# Tuning a nanobody against an OmpR/PhoB-type domain

The target is an OmpR/PhoB-type domain-containing protein from Streptomycetaceae.

Target sequence: MLVFGDLEVDTDGMEVRRAGEQVALTPTEMRLLLEFSSAPGTVLSRDKLLERVWDYGWGGDTRVVDVHVQRLRTKIGQDRIETVRGFGYKLRG

Starting nanobody, numbered sequentially along the chain: EVQLVESGGGVVQPGGSLRLSCAASGFTIRDYLMYWYRQAAGIERELIAYILSSRYIYYVDSVKGRFTISRDNSENTMYLQMNSLRAEDTGLYYCARPRSDELTAGALRPENLHWGQGTLVTVSS

All structures and binding outcomes here come from computation, not from measurement.

## D31A+Y32I+Y56P

Would D31A+Y32I+Y56P count as affinity maturation of the starting design?

Prediction: No, it sharply erodes modelled affinity.

The variant has no reliable binding pose. Binder Asp31 and Tyr32 only graze the target, whereas Tyr56 rests on target Leu34 and hydrogen-bonds to its backbone and to Glu35. Losing that ring is a plausible cause, though the mutations are not separated.

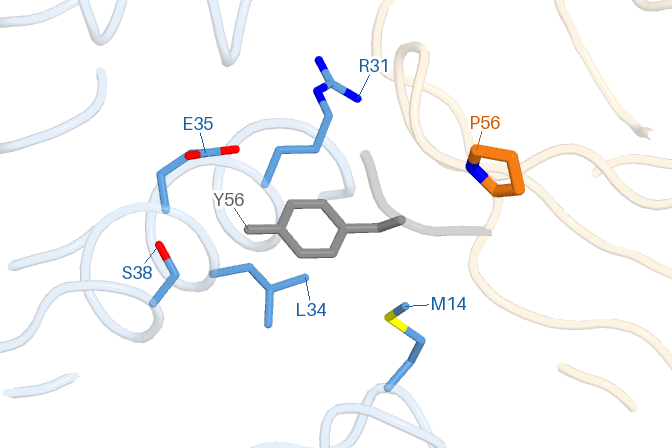
Y56P laid onto the starting pose near target Leu34 and Glu35, with the old side chain gray, the new one orange and target residues blue. Each close-up shows one of several predicted models, with close polar atoms joined by dashes; the text counts only contacts that most of the models share.

## L33Q+Y50N+D101H

Does L33Q+Y50N+D101H make a better, worse or equivalent binder?

Prediction: A worse binder.

Binder His101 gains packing on target Thr26 and Pro27, and binder Gln33 stays marginal. Replacing binder Tyr50, however, removes a hydrogen bond to the target's Asp12 backbone and contact with its Met14. Those losses may outweigh the gain.

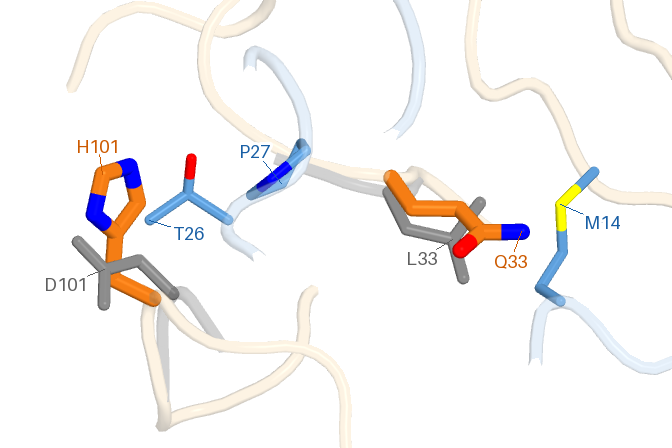
D101H and L33Q beside target Met14, Thr26 and Pro27.

## S54H+Y56R+A105H

Is S54H+Y56R+A105H harmful or helpful to the complex?

Prediction: Very harmful.

No dependable complex emerges. Binder Ser54 and Ala105 hardly reach the target, so suspicion falls on Y56R, which puts a flexible cation where a ring lay against target Leu34. The other mutations may contribute.

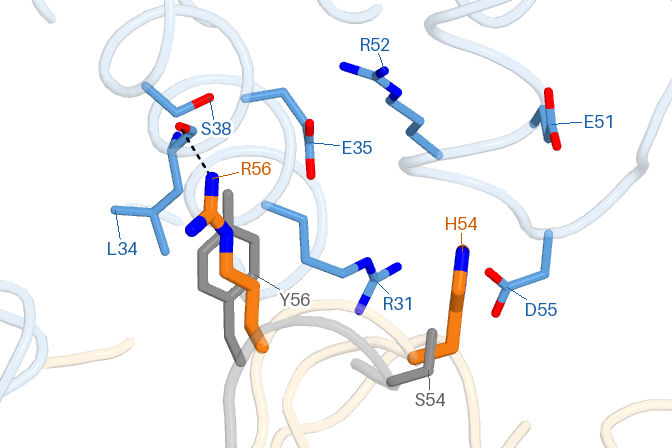
Y56R and S54H near target Leu34, Glu35 and Asp55.

## R55W+D101L+L103W

Would you rate R55W+D101L+L103W positive, negative or null for affinity?

Prediction: Strongly negative, most likely.

This variant cannot be placed with confidence. In the current lead, binder Arg55 forms a salt bridge with target Glu35, and binder Leu103 nestles against target Pro27 and Met30. The tryptophans remove the charge at one site and may crowd the other.

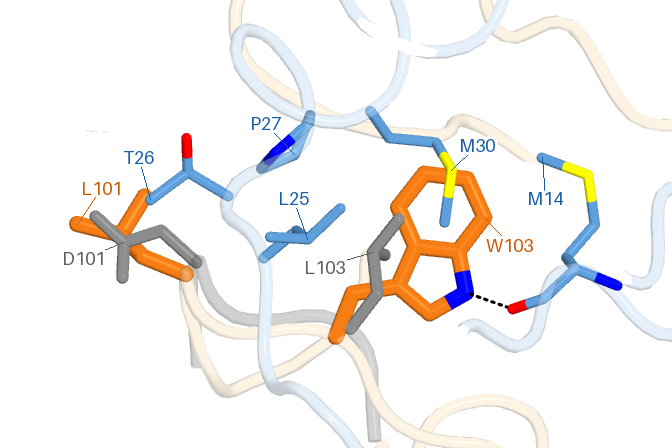
L103W and D101L with target Leu25, Pro27 and Met30.

## D31H

Would D31H be considered an affinity-maturing change?

Prediction: No, computed affinity stays about flat.

In the binder's CDR1, Asp31 brushes target Pro27 and Thr28, and histidine brushes only Pro27. So peripheral a position seems to care little about this swap. The starting design remains the current lead.

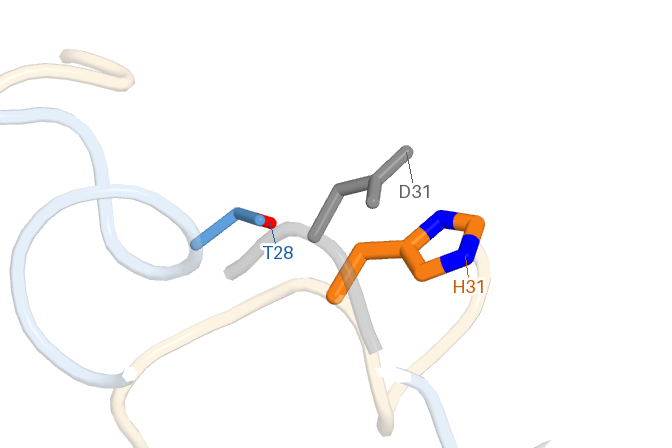
D31H next to target Thr28.

## E102L

How would you evaluate E102L: better binder, worse binder or equivalent?

Prediction: A better binder.

Both side chains at this CDR3 position lie against target Ala24. Leucine probably suits that methyl group better, since a carboxylate is costly to shield from water. Binder Leu52 also gains a backbone hydrogen bond to target Arg31. This variant becomes the current lead.

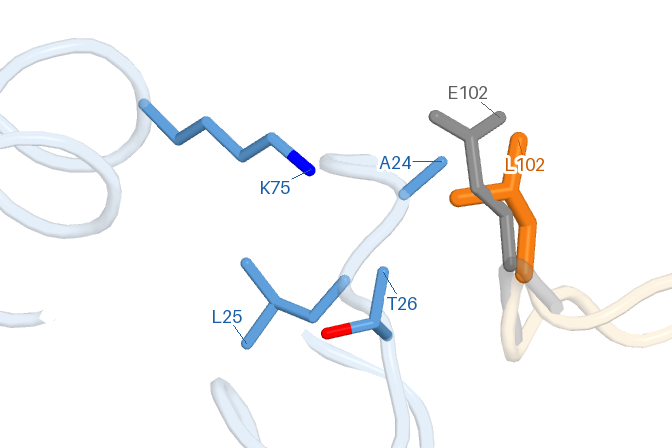
E102L near target Ala24, Thr26 and Lys75.

## Y56T

Does Y56T help or harm the complex?

Prediction: It harms it.

In CDR2, threonine still touches target Leu34 but loses the tyrosine's packing on target Glu35 and its hydrogen bonds to both residues. The short side chain apparently covers too little of this helix.

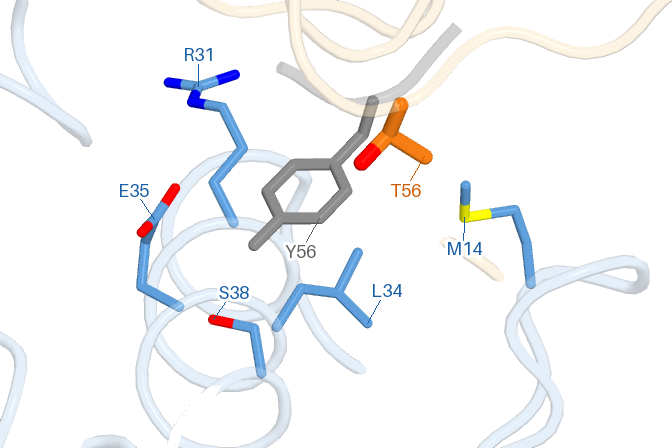
Y56T beside target Leu34, Glu35 and Ser38.

## L52V

Is L52V positive, negative or null for affinity?

Prediction: Negative, most likely.

Binder Leu52, in CDR2, sits among target Met14, Pro27, Met30 and Arg31. Valine keeps the backbone hydrogen bond but packs only against Met14, which suggests it is too short to fill this largely nonpolar pocket.

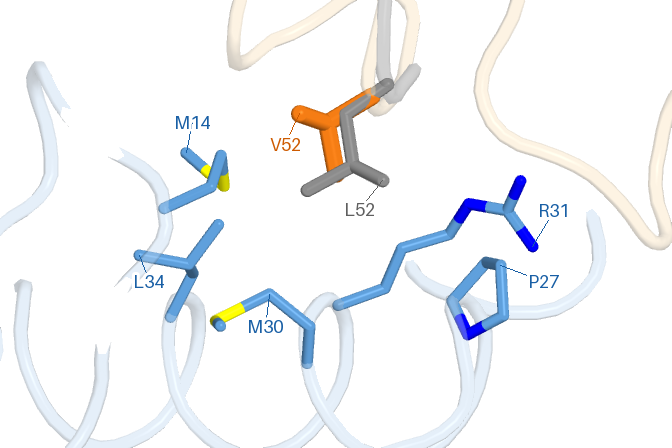
L52V among target Met14, Pro27, Met30 and Arg31.

## L52H

Does L52H mature affinity?

Prediction: No, expected affinity falls steeply.

With histidine at binder position 52, no trustworthy pose is found. A rigid, polar ring is presumably a poor match for the target methionines that leucine contacts.

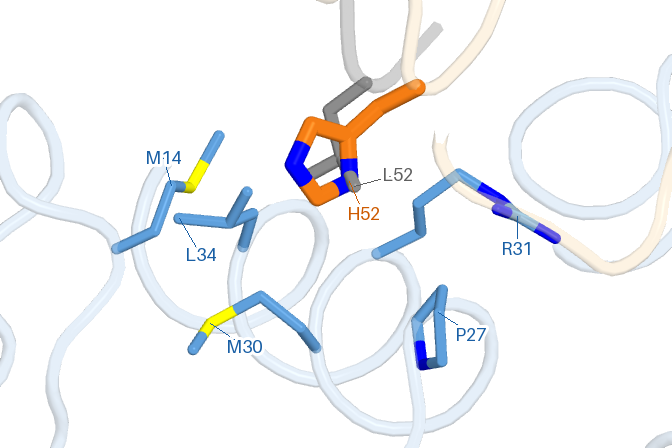
L52H with target Met14, Met30 and Leu34.

## Y56F+D101N+L103I

Is the binder better, worse or equivalent with Y56F+D101N+L103I?

Prediction: Better.

Binder Phe56 still covers target Leu34 and Glu35, so the tyrosine's hydrogen bonds appear dispensable. Binder Asn101 settles against target Pro27. Binder Ile103 keeps the backbone pairing with target Leu25 and the packing on Pro27 and Met30. Elsewhere, binder Arg30, Tyr58 and Leu102 gain contacts with target Val53, Asp12 and Thr26, respectively. No single mutation can take the credit, and all three enter the current lead.

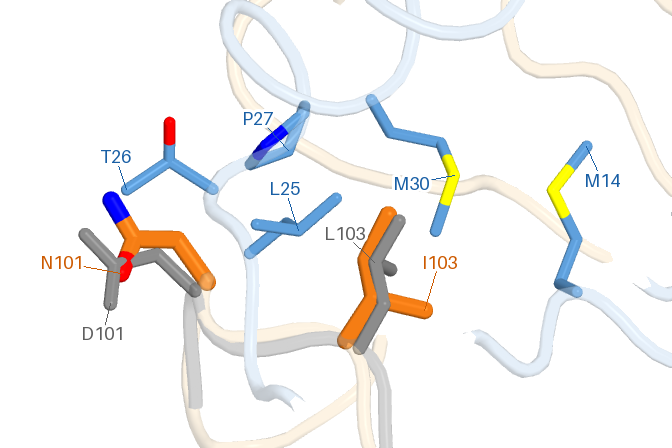
L103I and D101N near target Leu25, Pro27 and Met30.

## S53K

Is S53K harmful or helpful to the complex?

Prediction: Severely harmful.

Binder Ser53 lies directly against target Arg31, and the lysine variant has no convincing pose. Added bulk and a positive charge beside the arginine could both be responsible.

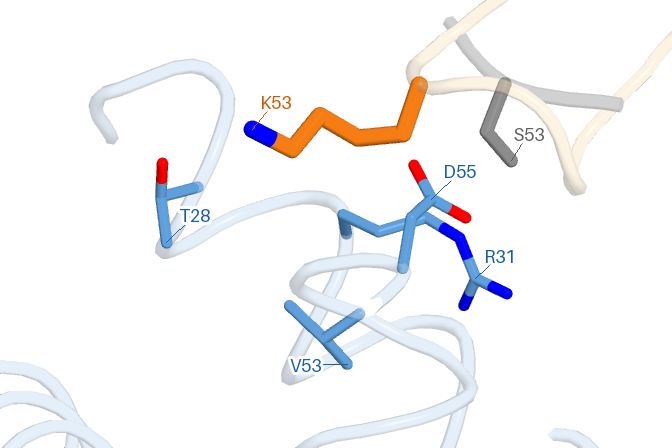
S53K beside target Arg31, Val53 and Asp55.

## L108R

How does L108R rate for affinity: positive, negative or null?

Prediction: Strongly positive, most likely.

In CDR3, Leu108 makes no lasting contact, while arginine just reaches target Gly13 and Glu15. Binder Thr104 also gains packing on target Gln22. Attraction to the glutamate may help, but such light contacts do not fully explain so large a gain. L108R joins the current lead.

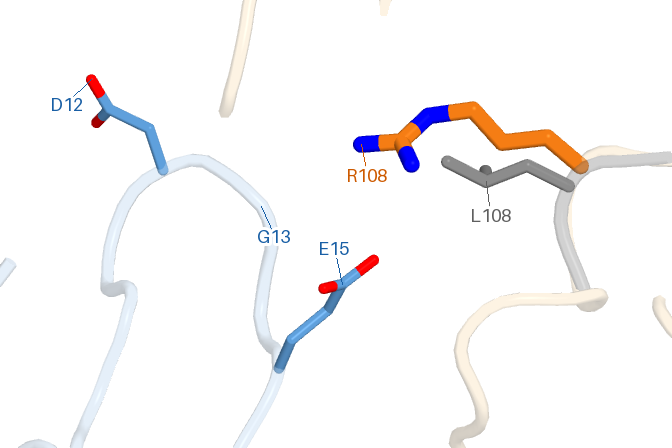
L108R near target Asp12, Gly13 and Glu15.

## S53L

Would S53L qualify as an affinity-maturing change?

Prediction: No, it greatly erodes modelled affinity.

Leucine still contacts target Arg31, but binder Leu52 loses its backbone hydrogen bond there, and binder Arg55 and Phe56 lose their packing on target Glu35. With both lysine and neutral leucine faring badly, size is the likely constraint.

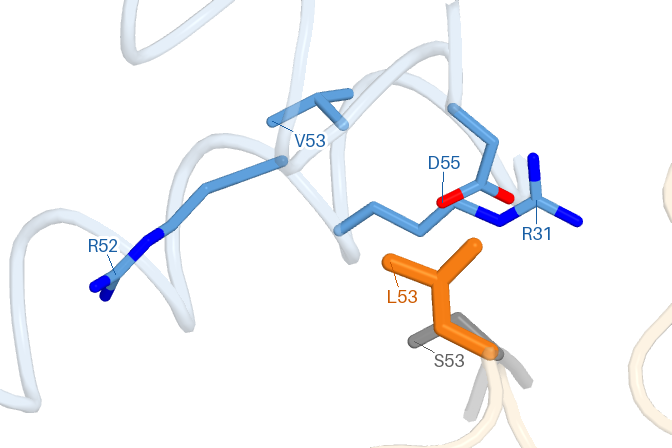
S53L with target Arg31, Arg52 and Val53.

## R30I+A105D+R108S

Does R30I+A105D+R108S give a better, worse or equivalent binder?

Prediction: A much worse binder.

Binder Ile30 lacks the arginine's salt bridge with target Asp55 and its hydrogen bond to the target's Val53 backbone. Binder Asp105 loses a backbone hydrogen bond to target Gln22 and brings negative charge near target Glu15, while binder Ser108 drops out of contact. Each mutation could weaken the charge match.

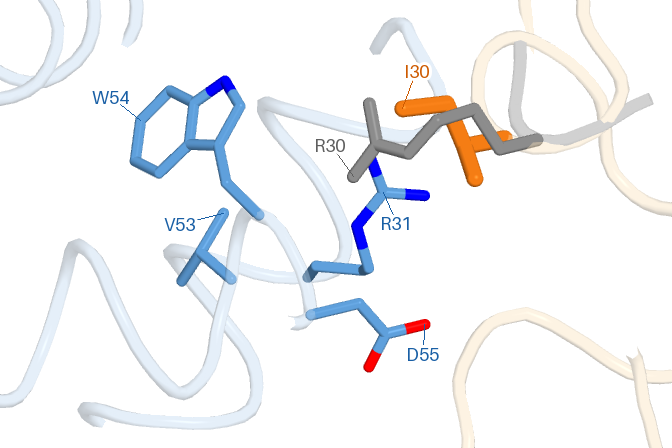
R30I near target Arg31, Val53 and Asp55.

## L52M

Does L52M harm or help the complex?

Prediction: It harms it.

Binder Met52 reaches the same target residues as leucine, Met14, Pro27, Met30 and Arg31, but the backbone hydrogen bond to Arg31 disappears. Hydrophobicity alone seems insufficient, and a flexible, unbranched chain may fit less snugly.

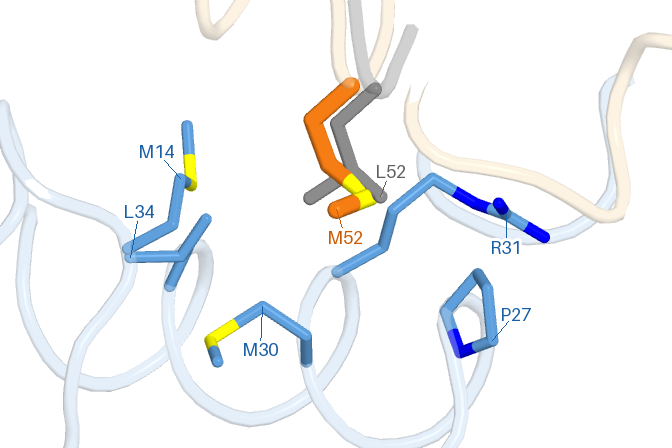
L52M among target Met14, Pro27, Met30 and Arg31.

## R30L+N101M+T104R

Would you rate R30L+N101M+T104R positive, negative or null for affinity?

Prediction: Negative, most likely.

Binder Leu30 leans on target Arg31 but gives up the polar links to target Val53 and Asp55. Binder Arg104 only skims target Gln22 and Ala24, where threonine packed, and binder position 101 is marginal before and after. Either loss could explain the decline.

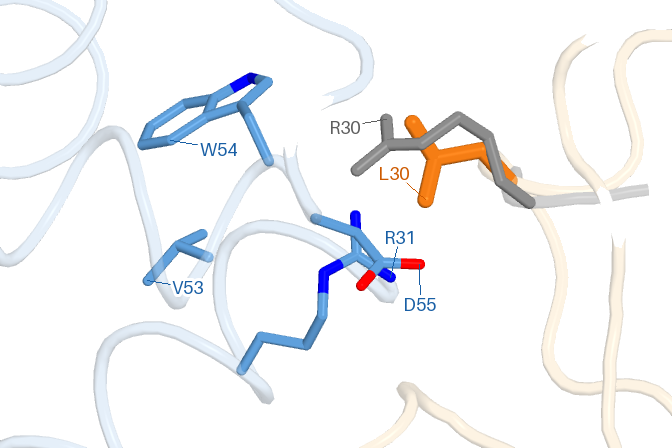
R30L beside target Arg31, Trp54 and Asp55.

## L52Q

Is L52Q an affinity-maturing change?

Prediction: No, computed affinity drops sharply.

Binder Gln52 keeps touching target Met14, Met30 and Arg31 but loses Pro27 and the backbone hydrogen bond. Glutamine resembles methionine in size yet fares worse, which points to the cost of burying a polar amide.

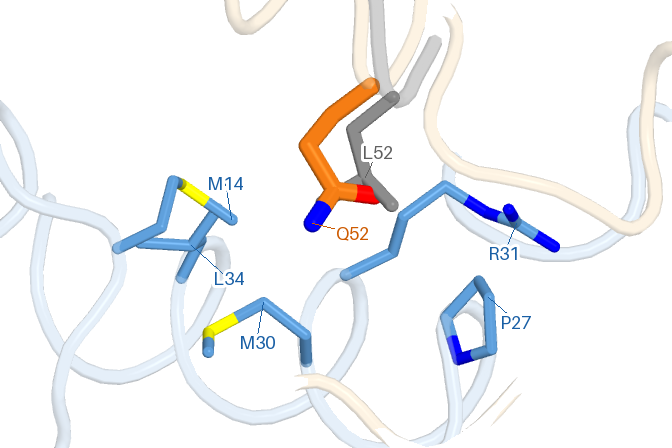
L52Q with target Met14, Pro27 and Met30.

## L52D

How would you evaluate L52D: better binder, worse binder or equivalent?

Prediction: A far worse binder.

No reliable arrangement of the complex appears. Aspartate at binder position 52 would have to shed water to enter a mostly nonpolar pocket, a cost that nearby target Arg31 apparently cannot repay.

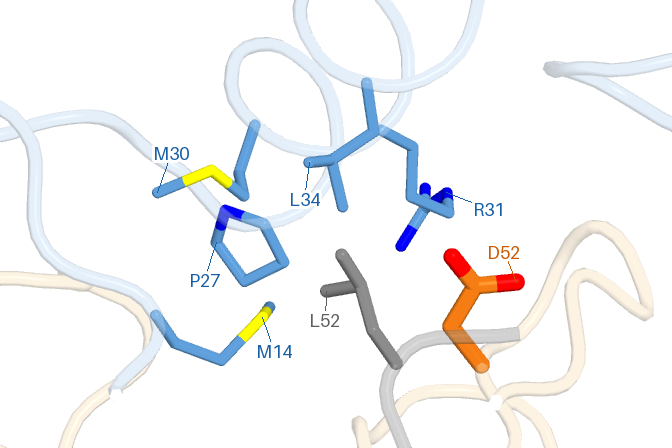
L52D near target Met14, Met30 and Arg31.

## Y32N+L33I+L52F

Is Y32N+L33I+L52F helpful or harmful to the complex?

Prediction: Very harmful.

Binder Phe52 gains target Leu34 but loses Pro27, binder Ile33 meets target Met14, and binder Asn32 stays peripheral. Hydrogen bonds from binder Tyr50 and Ala105 to target Asp12 and Gln22 vanish. The larger ring may shift the interface, though its effect is not isolated.

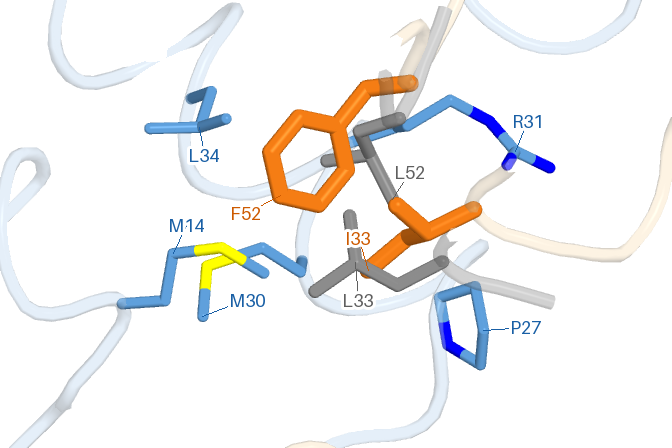
L52F and L33I among target Met14, Pro27 and Leu34.

## What this target wants from a binder

The best design overall carries Y56F+D101N+E102L+L103I+L108R and is predicted to bind far better than the start, with a confidently modelled interface.

Final sequence: EVQLVESGGGVVQPGGSLRLSCAASGFTIRDYLMYWYRQAAGIERELIAYILSSRFIYYVDSVKGRFTISRDNSENTMYLQMNSLRAEDTGLYYCARPRSNLITAGARRPENLHWGQGTLVTVSS

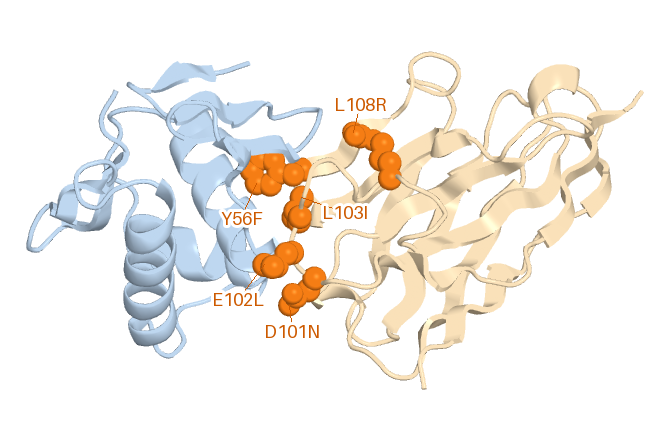
The whole final complex, with the target pale blue, the binder pale orange and side chains that differ from the start as orange spheres.

The predictions favor a closely fitted CDR2. Binder position 52 prefers leucine in the pocket formed by target Met14, Pro27, Met30 and Arg31. Binder position 53 does best with its small serine, and position 56 with an aromatic ring over target Leu34 and Glu35, apparently with no need for a hydroxyl.

In CDR3, they favor leucine at 102 against target Ala24 and arginine at 108 near target Glu15, each supported by a single mutation. A branched aliphatic residue at binder position 103, its backbone paired with target Leu25, also looks suitable. Binder Arg30, Tyr50, Arg55 and Thr104 seem worth keeping for their contacts with target Asp55, Asp12, Glu35 and Gln22, respectively, though that evidence comes only from combined mutations.

The predictions argue against shorter, polar or charged replacements for binder Leu52, and even against methionine there. They also disfavor bulk at binder position 53, loss of the ring at 56 and, more tentatively, an acidic side chain facing target Glu15.